# Editing a minibinder against an Enterococcus Ig domain protein

The target is a bacterial Ig domain-containing protein from Enterococcus.

Target sequence: MIPDEYVFGSRHMFGSYTGDIKFARAYVNGVAQAIGGEFSLGRYDYYIGGAIKQKDDIVEIDGRDKNNEVIVPKQRIKVE

Starting binder sequence: MNVYEVALLFLEEVKEEFPDISPKIVDNYIEIVKIYANDPEEIRLNMKNFIDQFPDKLPEEYLEFDFDLYQ

The two are predicted to dock like this:
């Protein structure tokens, strides 16, 4: 799972993935966001909405299987 | 009704009445609600996230629906 860089102000986060990832959860300054994500054909789209308020917010995302179990440990996303 | 039952009814009604929202996306949120059947806070979080994603595709009565009113 390889997140794209996040452009500040965007309402979606994108990236590439391999394996049996079905869901993702973002964390903004350690605060868990909704479980979500559309995973298809090696690309994902996670709706973050307006949760990222500042360019220096710490943004992380994990990858989860169909049972909502974490299979890709959360990793930091570069905020541009 | 509890928030689990309300969320499922809300999502099924959206799926039937608003085809401009992809049924695949709605089904994904139904699946998430079922995973969190015993966690009302997670259900509320996900339903607010769903509504927030589609402000131009849902009528006001759906956009203003308050899931905090249900346990």
């Amino acid at each position: 799972m390889i997140p794209d860089e996040y452009v500040f102000g965007s309402r979606h986060m994108f990236g590439s993935y391999t394996g049996d990832i079905k869901f993702a959860r973002a964390y903004v300054n350690g605060v868990a966001q909704a479980i979500g994500g559309e995973f298809s054909l090696g690309r994902y789209d996670y709706y973050i909405g307006g949760a990222i308020k500042q360019k220096d917010d710490i943004v992380e995302i994990d990858g989860r299987d169909k049972n909502n179990e974490v299979i890709v440990p959360k990793q930091r996303i570069k905020v541009e | 009704m509890n928030v689990y039952e309300v969320a499922l009814l809300f999502l099924e009604e959206v799926k039937e009445e608003f085809p401009d929202i992809s049924p695949k996306i709605v089904d994904n949120y139904i699946e998430i609600v079922k995973i969190y059947a015993n966690d009302p806070e997670e259900i509320r979080l996900n339903m607010k996230n769903f509504i927030d994603q589609f402000p131009d595709k849902l009528p006001e009565e759906y956009l203003e629906f308050d899931f905090d009113l249900y346990q």

All structures and binding effects described here are model predictions, and experiments might show something different.

## I to L at position 35 and Q to N at position 53

What happens when the starting binder, the initial parent sequence, takes I to L at position 35 and Q to N at position 53?

The variant is expected to be a much weaker binder and is set aside. In the parent sequence, I35 on helix 2 rests against target F23 and N68, while Q53 on helix 3 lies against target Y47. The variant cannot be placed reliably on the target, so its contacts are unknown. The shorter asparagine may fail to reach Y47, but this pair alone cannot show which edit is responsible.

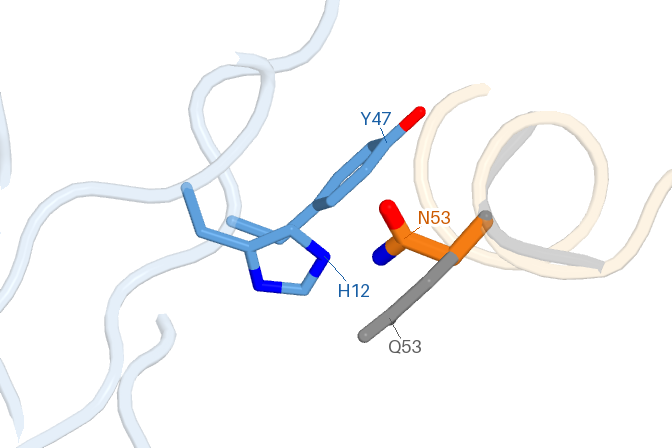
Q to N at position 53, overlaid on the parent's pose, with the old side chain gray, the new one orange, and target H12 and Y47 blue. Each close-up shows one of several predicted models, with close polar atoms joined by dashes; only those that persist from model to model count as bonds in the text.

## L to Q at position 45

How does the binder respond to L to Q at position 45, on helix 3?

Computed binding goes down sharply, and leucine stays. Binder L45 sits against target A34, whereas the glutamine variant has no dependable bound structure. Alanine offers a small nonpolar surface, which probably gives a polar amide little in return for leaving water.

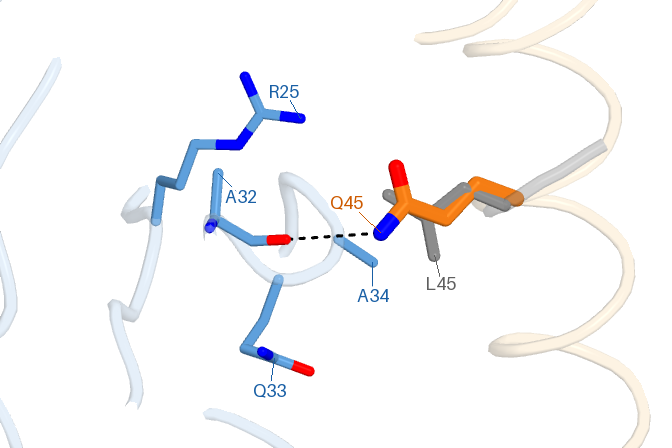
L to Q at position 45, with target R25, A32, Q33 and A34.

## N to L at position 46

What does N to L at position 46, also on helix 3, do?

Predicted binding is about the same, so the parent sequence is retained. Asparagine and leucine both merely graze target A34 and I35. The added hydrophobic surface apparently finds little to cover.

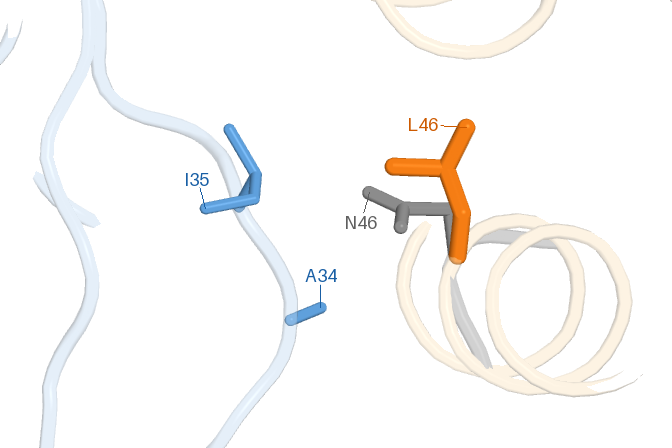
N to L at position 46, with target A34 and I35.

## P to R at position 55

What follows from P to R at position 55, in a binder loop?

This edit is predicted to boost binding and joins the parent sequence. Proline has no lasting contact with the target, while arginine donates a hydrogen bond to target Y47, despite coming near the like charge of target R11. The gain could come from that bond or from freeing the loop of proline's backbone constraint.

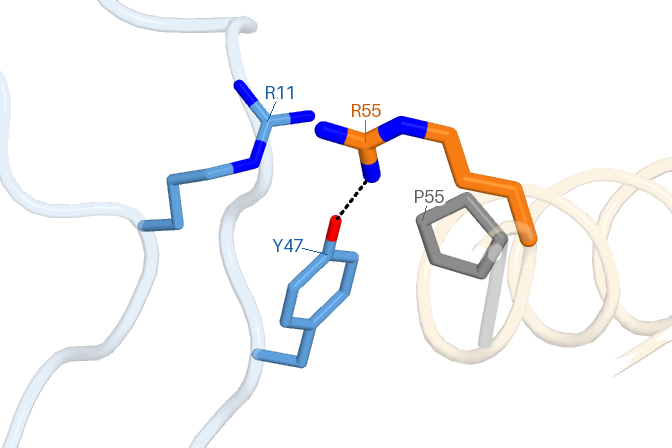
P to R at position 55, with target R11 and Y47.

## N to K at position 28 and Q to N at position 53

How does N to K at position 28 fare together with Q to N at position 53?

The pair underperforms badly in silico and is dropped. On helix 2 of the parent sequence, N28 hydrogen bonds to the backbone of target G37 and to target E38, which it also lies against. Binder Q53 leans on target Y47. No trustworthy arrangement emerges for the variant.

Lysine might seem a natural partner for E38, but it probably cannot reproduce the close fit of a short amide. However, both variants containing N53 have fared poorly, so the blame cannot be assigned to lysine.

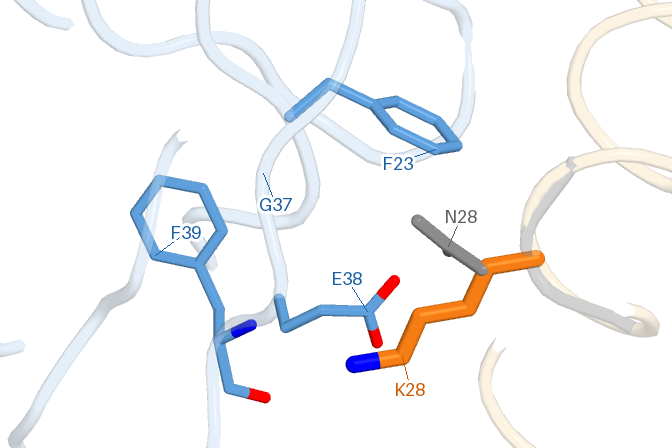
N to K at position 28, overlaid on the parent's pose, with target F23, G37, E38 and F39.

## E to Q at position 42

What is the effect of E to Q at position 42, on helix 3?

It is predicted to diminish binding greatly, so glutamate remains. Binder E42 forms a salt bridge with target R25, and with glutamine the binding geometry becomes uncertain. Because the two side chains are nearly the same size, the lost negative charge is the likely cause.

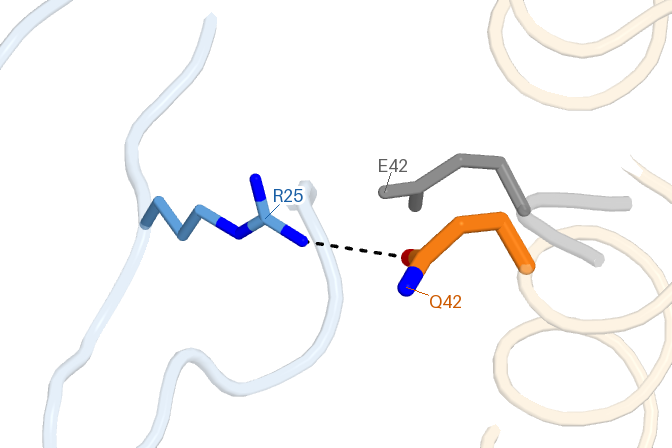
E to Q at position 42, with target R25.

## E to D at position 31

Where does E to D at position 31, on helix 2, leave the binder?

Computed binding hardly moves, and the edit is not kept. Binder E31 only brushes target F23, and the shorter aspartate makes no consistent contact. Such a glancing touch between an acidic side chain and an aromatic ring seems to contribute little.

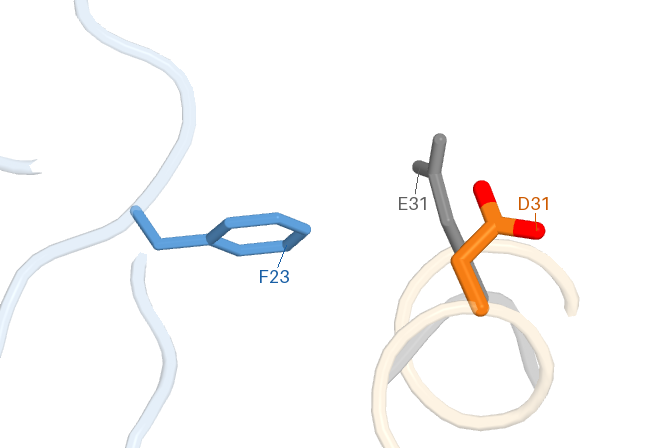
E to D at position 31, with target F23.

## Q to R at position 53

What comes of Q to R at position 53, on helix 3?

The variant is expected to be a much stronger binder and becomes the parent sequence, now carrying R53 and R55. Arginine preserves glutamine's packing against target Y47 and adds a salt bridge to target E38. Elsewhere, binder N49 gains a hydrogen bond to the Y47 backbone, while binder N28 loses its bond to E38.

Arginine plausibly suits this spot because it is long enough to lie along the aromatic ring and still bring a positive charge to a nearby carboxylate.

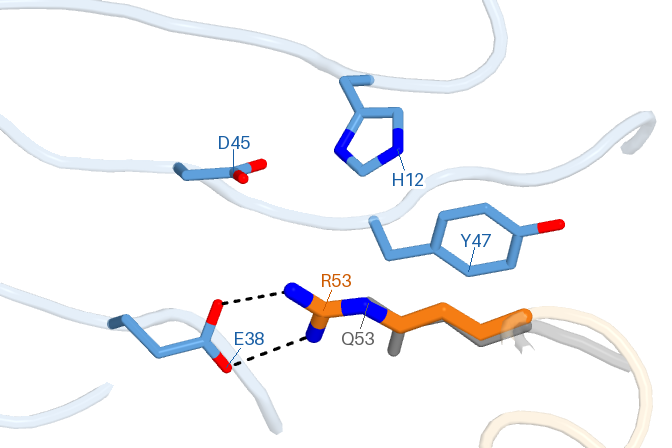
Q to R at position 53, with target H12, E38, D45 and Y47.

## E to K at position 17 and N to Q at position 46

What results from combining E to K at position 17 with N to Q at position 46?

Together they are expected to hurt, and neither is carried forward. Binder position 17, on helix 1, has no stable target contact with either charge. Binder Q46 goes beyond asparagine's light touch to hydrogen bond with the backbone of target I35, but binder N49 loses its bond to the backbone of target Y47. That exchange may be unfavorable, or the charge reversal may act indirectly; this variant does not separate the two.

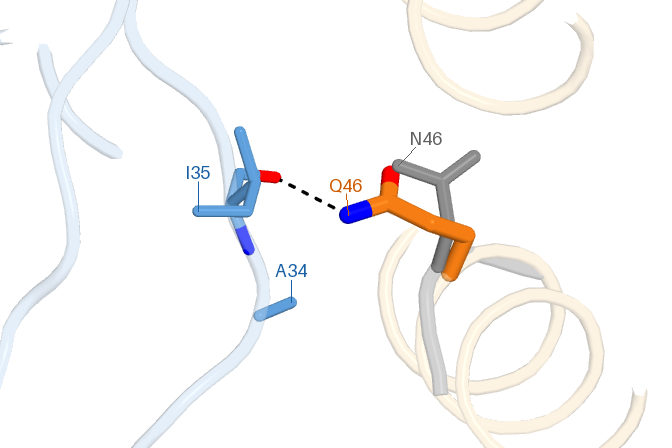
N to Q at position 46, with target A34 and I35.

## K to H at position 24 and L to M at position 45

How do K to H at position 24 and L to M at position 45 affect binding?

The variant performs about as well in silico as the parent sequence, which stays. Neither residue at binder position 24, on helix 2, engages the target steadily. Binder M45 maintains leucine's contact with target A34 and also reaches target Q33. Set beside the glutamine result, this suggests that nonpolar character matters more at position 45 than exact shape.

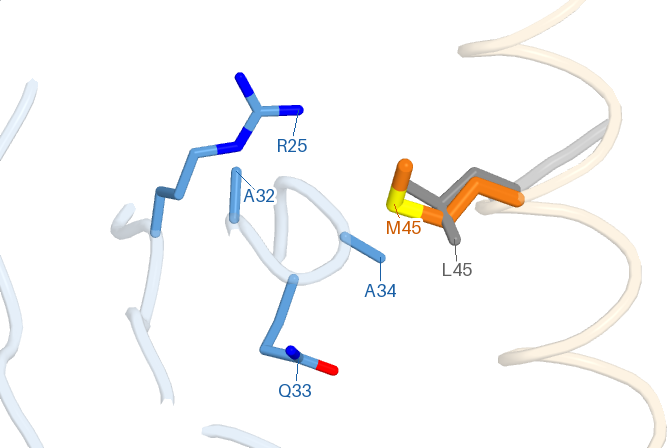
L to M at position 45, with target R25, A32, Q33 and A34.

## I to L at position 35

What does I to L at position 35 do by itself?

Predicted binding is essentially unchanged, and the edit is not adopted. Leucine packs against target F23 as isoleucine does, while its other contact shifts from target N68 to N67. Either isomer seems able to cover the ring. This points toward N53 as the problem in the first variant, although the parent sequence has changed since then.

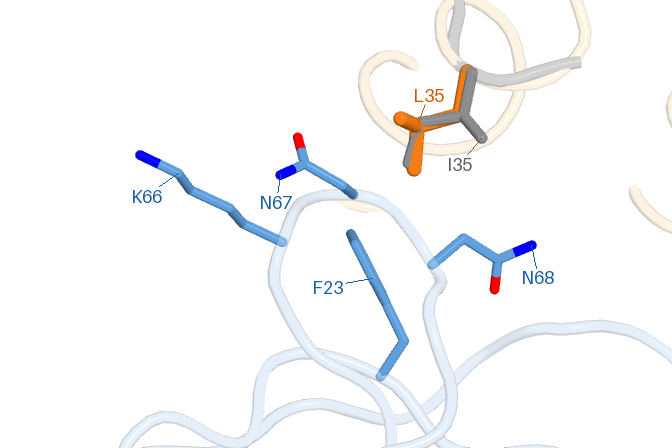
I to L at position 35, with target F23, K66, N67 and N68.

## I to L at position 35 and Y to I at position 36

What if I to L at position 35 comes with Y to I at position 36, its neighbor on helix 2?

This variant outperforms the parent sequence in silico, and both edits are carried forward. Binder L35 again meets target F23 and N67. Binder Y36 packs against target I35 and hydrogen bonds to target N68, whereas the isoleucine replacing it only skims them. Meanwhile, binder I32 gains contact with target G36, and binder N46 forms a hydrogen bond to the backbone of target I35.

Since L35 alone changes little, the edit at position 36 appears to make the difference, at least alongside leucine. Removing the bulky ring may let the helices settle closer to the target loop.

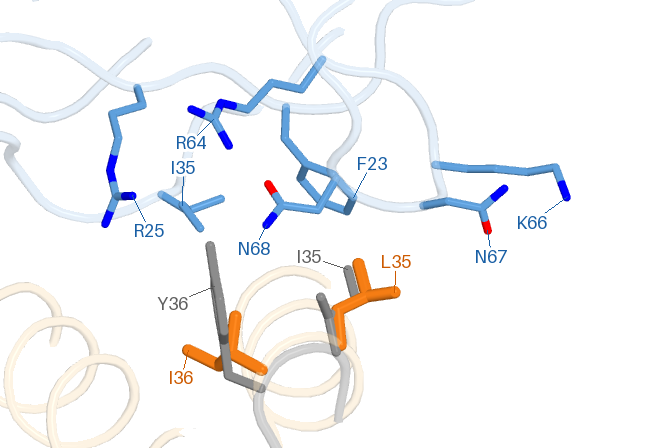
I to L at position 35 and Y to I at position 36, with target residues including F23, I35, N67 and N68.

## D to N at position 39

How does D to N at position 39, in a binder loop, turn out?

Computed binding holds level, so aspartate stays. Neither side chain makes a persistent target contact. Unlike binder E42, this acid has no salt bridge across the interface to lose, which may explain the tolerance.

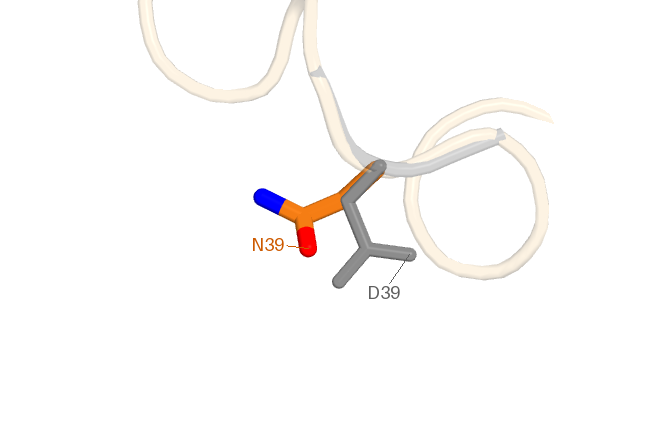
D to N at position 39, with no target residue near enough to draw.

## I to F at position 32

What happens with I to F at position 32, on helix 2?

Computed binding goes down, and isoleucine is retained. Binder I32 nestles against target F23, I35 and G36. Phenylalanine keeps the first two but trades G36 for target N68, while binder L35 loses target F23 and picks up N68. The larger ring probably crowds its neighbor off a useful hydrophobic contact.

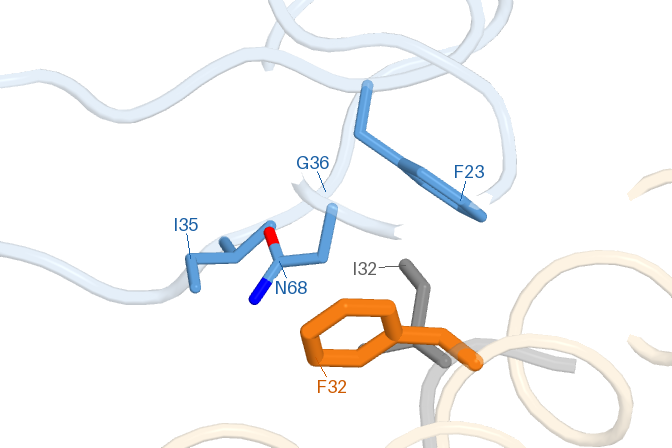
I to F at position 32, with target F23, I35, G36 and N68.

## R to Q at position 55

What does the loop edit R to Q at position 55 do?

It is expected to neither help nor hurt appreciably, and arginine stays. Glutamine gives up the hydrogen bond to target Y47 and only grazes target R11, but it also removes the pairing of like charges. These effects may cancel, or the earlier gain may have come mainly from replacing proline.

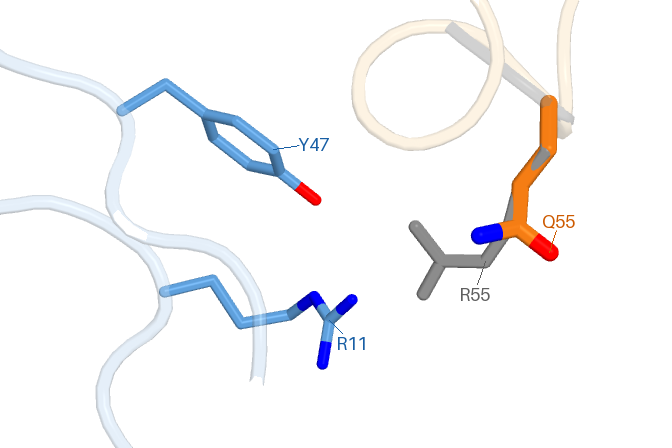
R to Q at position 55, with target R11 and Y47.

## I to E at position 36 and N to A at position 49

How does the binder fare with I to E at position 36 and N to A at position 49?

The variant is expected to be a weaker binder and is set aside. Binder E36 retains isoleucine's faint contact with target I35 but not with N68. On helix 3, N49 rests on target A34 and hydrogen bonds to the backbone of target Y47, while alanine scarcely reaches either. Binder R55 also loses its bond to Y47. The missing bonds, or a charge beside a hydrophobic residue, could explain the decline, but neither edit is isolated.

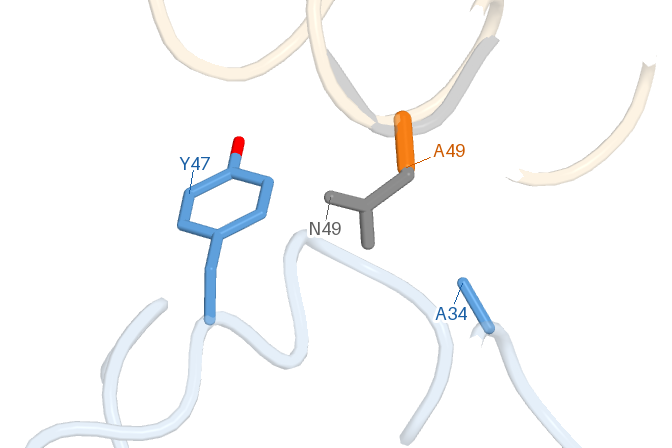
N to A at position 49, with target A34 and Y47.

## What the predictions favor

The best design combines I to L at position 35, Y to I at position 36, Q to R at position 53 and P to R at position 55. It is expected to be a much stronger binder than the start, and its interface is modelled with confidence.

Final binder sequence: MNVYEVALLFLEEVKEEFPDISPKIVDNYIEIVKLIANDPEEIRLNMKNFIDRFRDKLPEEYLEFDFDLYQ

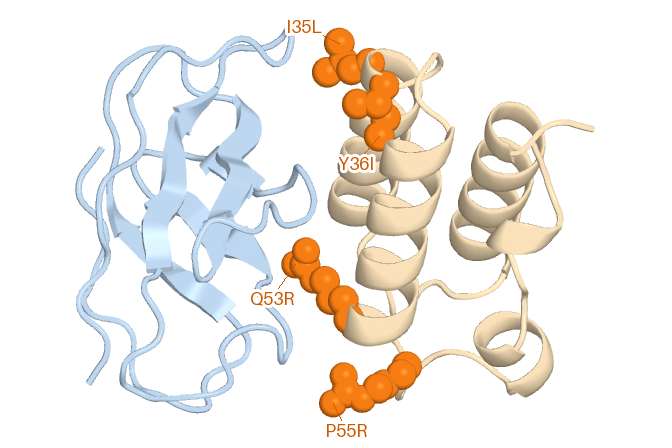
The final complex, with the target pale blue, the binder pale orange, and side chains that differ from the start as orange spheres.

On binder helix 3, the predictions favor complementary charges: E42 for target R25, and R53 for target E38 and D45, with its long side chain against Y47. Binder D52, never edited, pairs with target R11 and also engages Y47. Position 45 suits leucine or methionine against target A34, while binder N46 and N49 offer amides to the target backbone. Loop position 55 accepts arginine or glutamine.

On helix 2, they favor medium-sized aliphatic side chains at positions 32, 35 and 36, around target F23 and I35. Binder I25 rests against target E38, and N28 bonds to the backbone of target G37.

The predictions argue against neutralizing position 42, making position 45 polar, placing aromatic rings at 32 or 36, and keeping proline at 55. Binder K17, K28, E36, Q46, A49 and N53 also warrant caution, although each appears only in paired edits.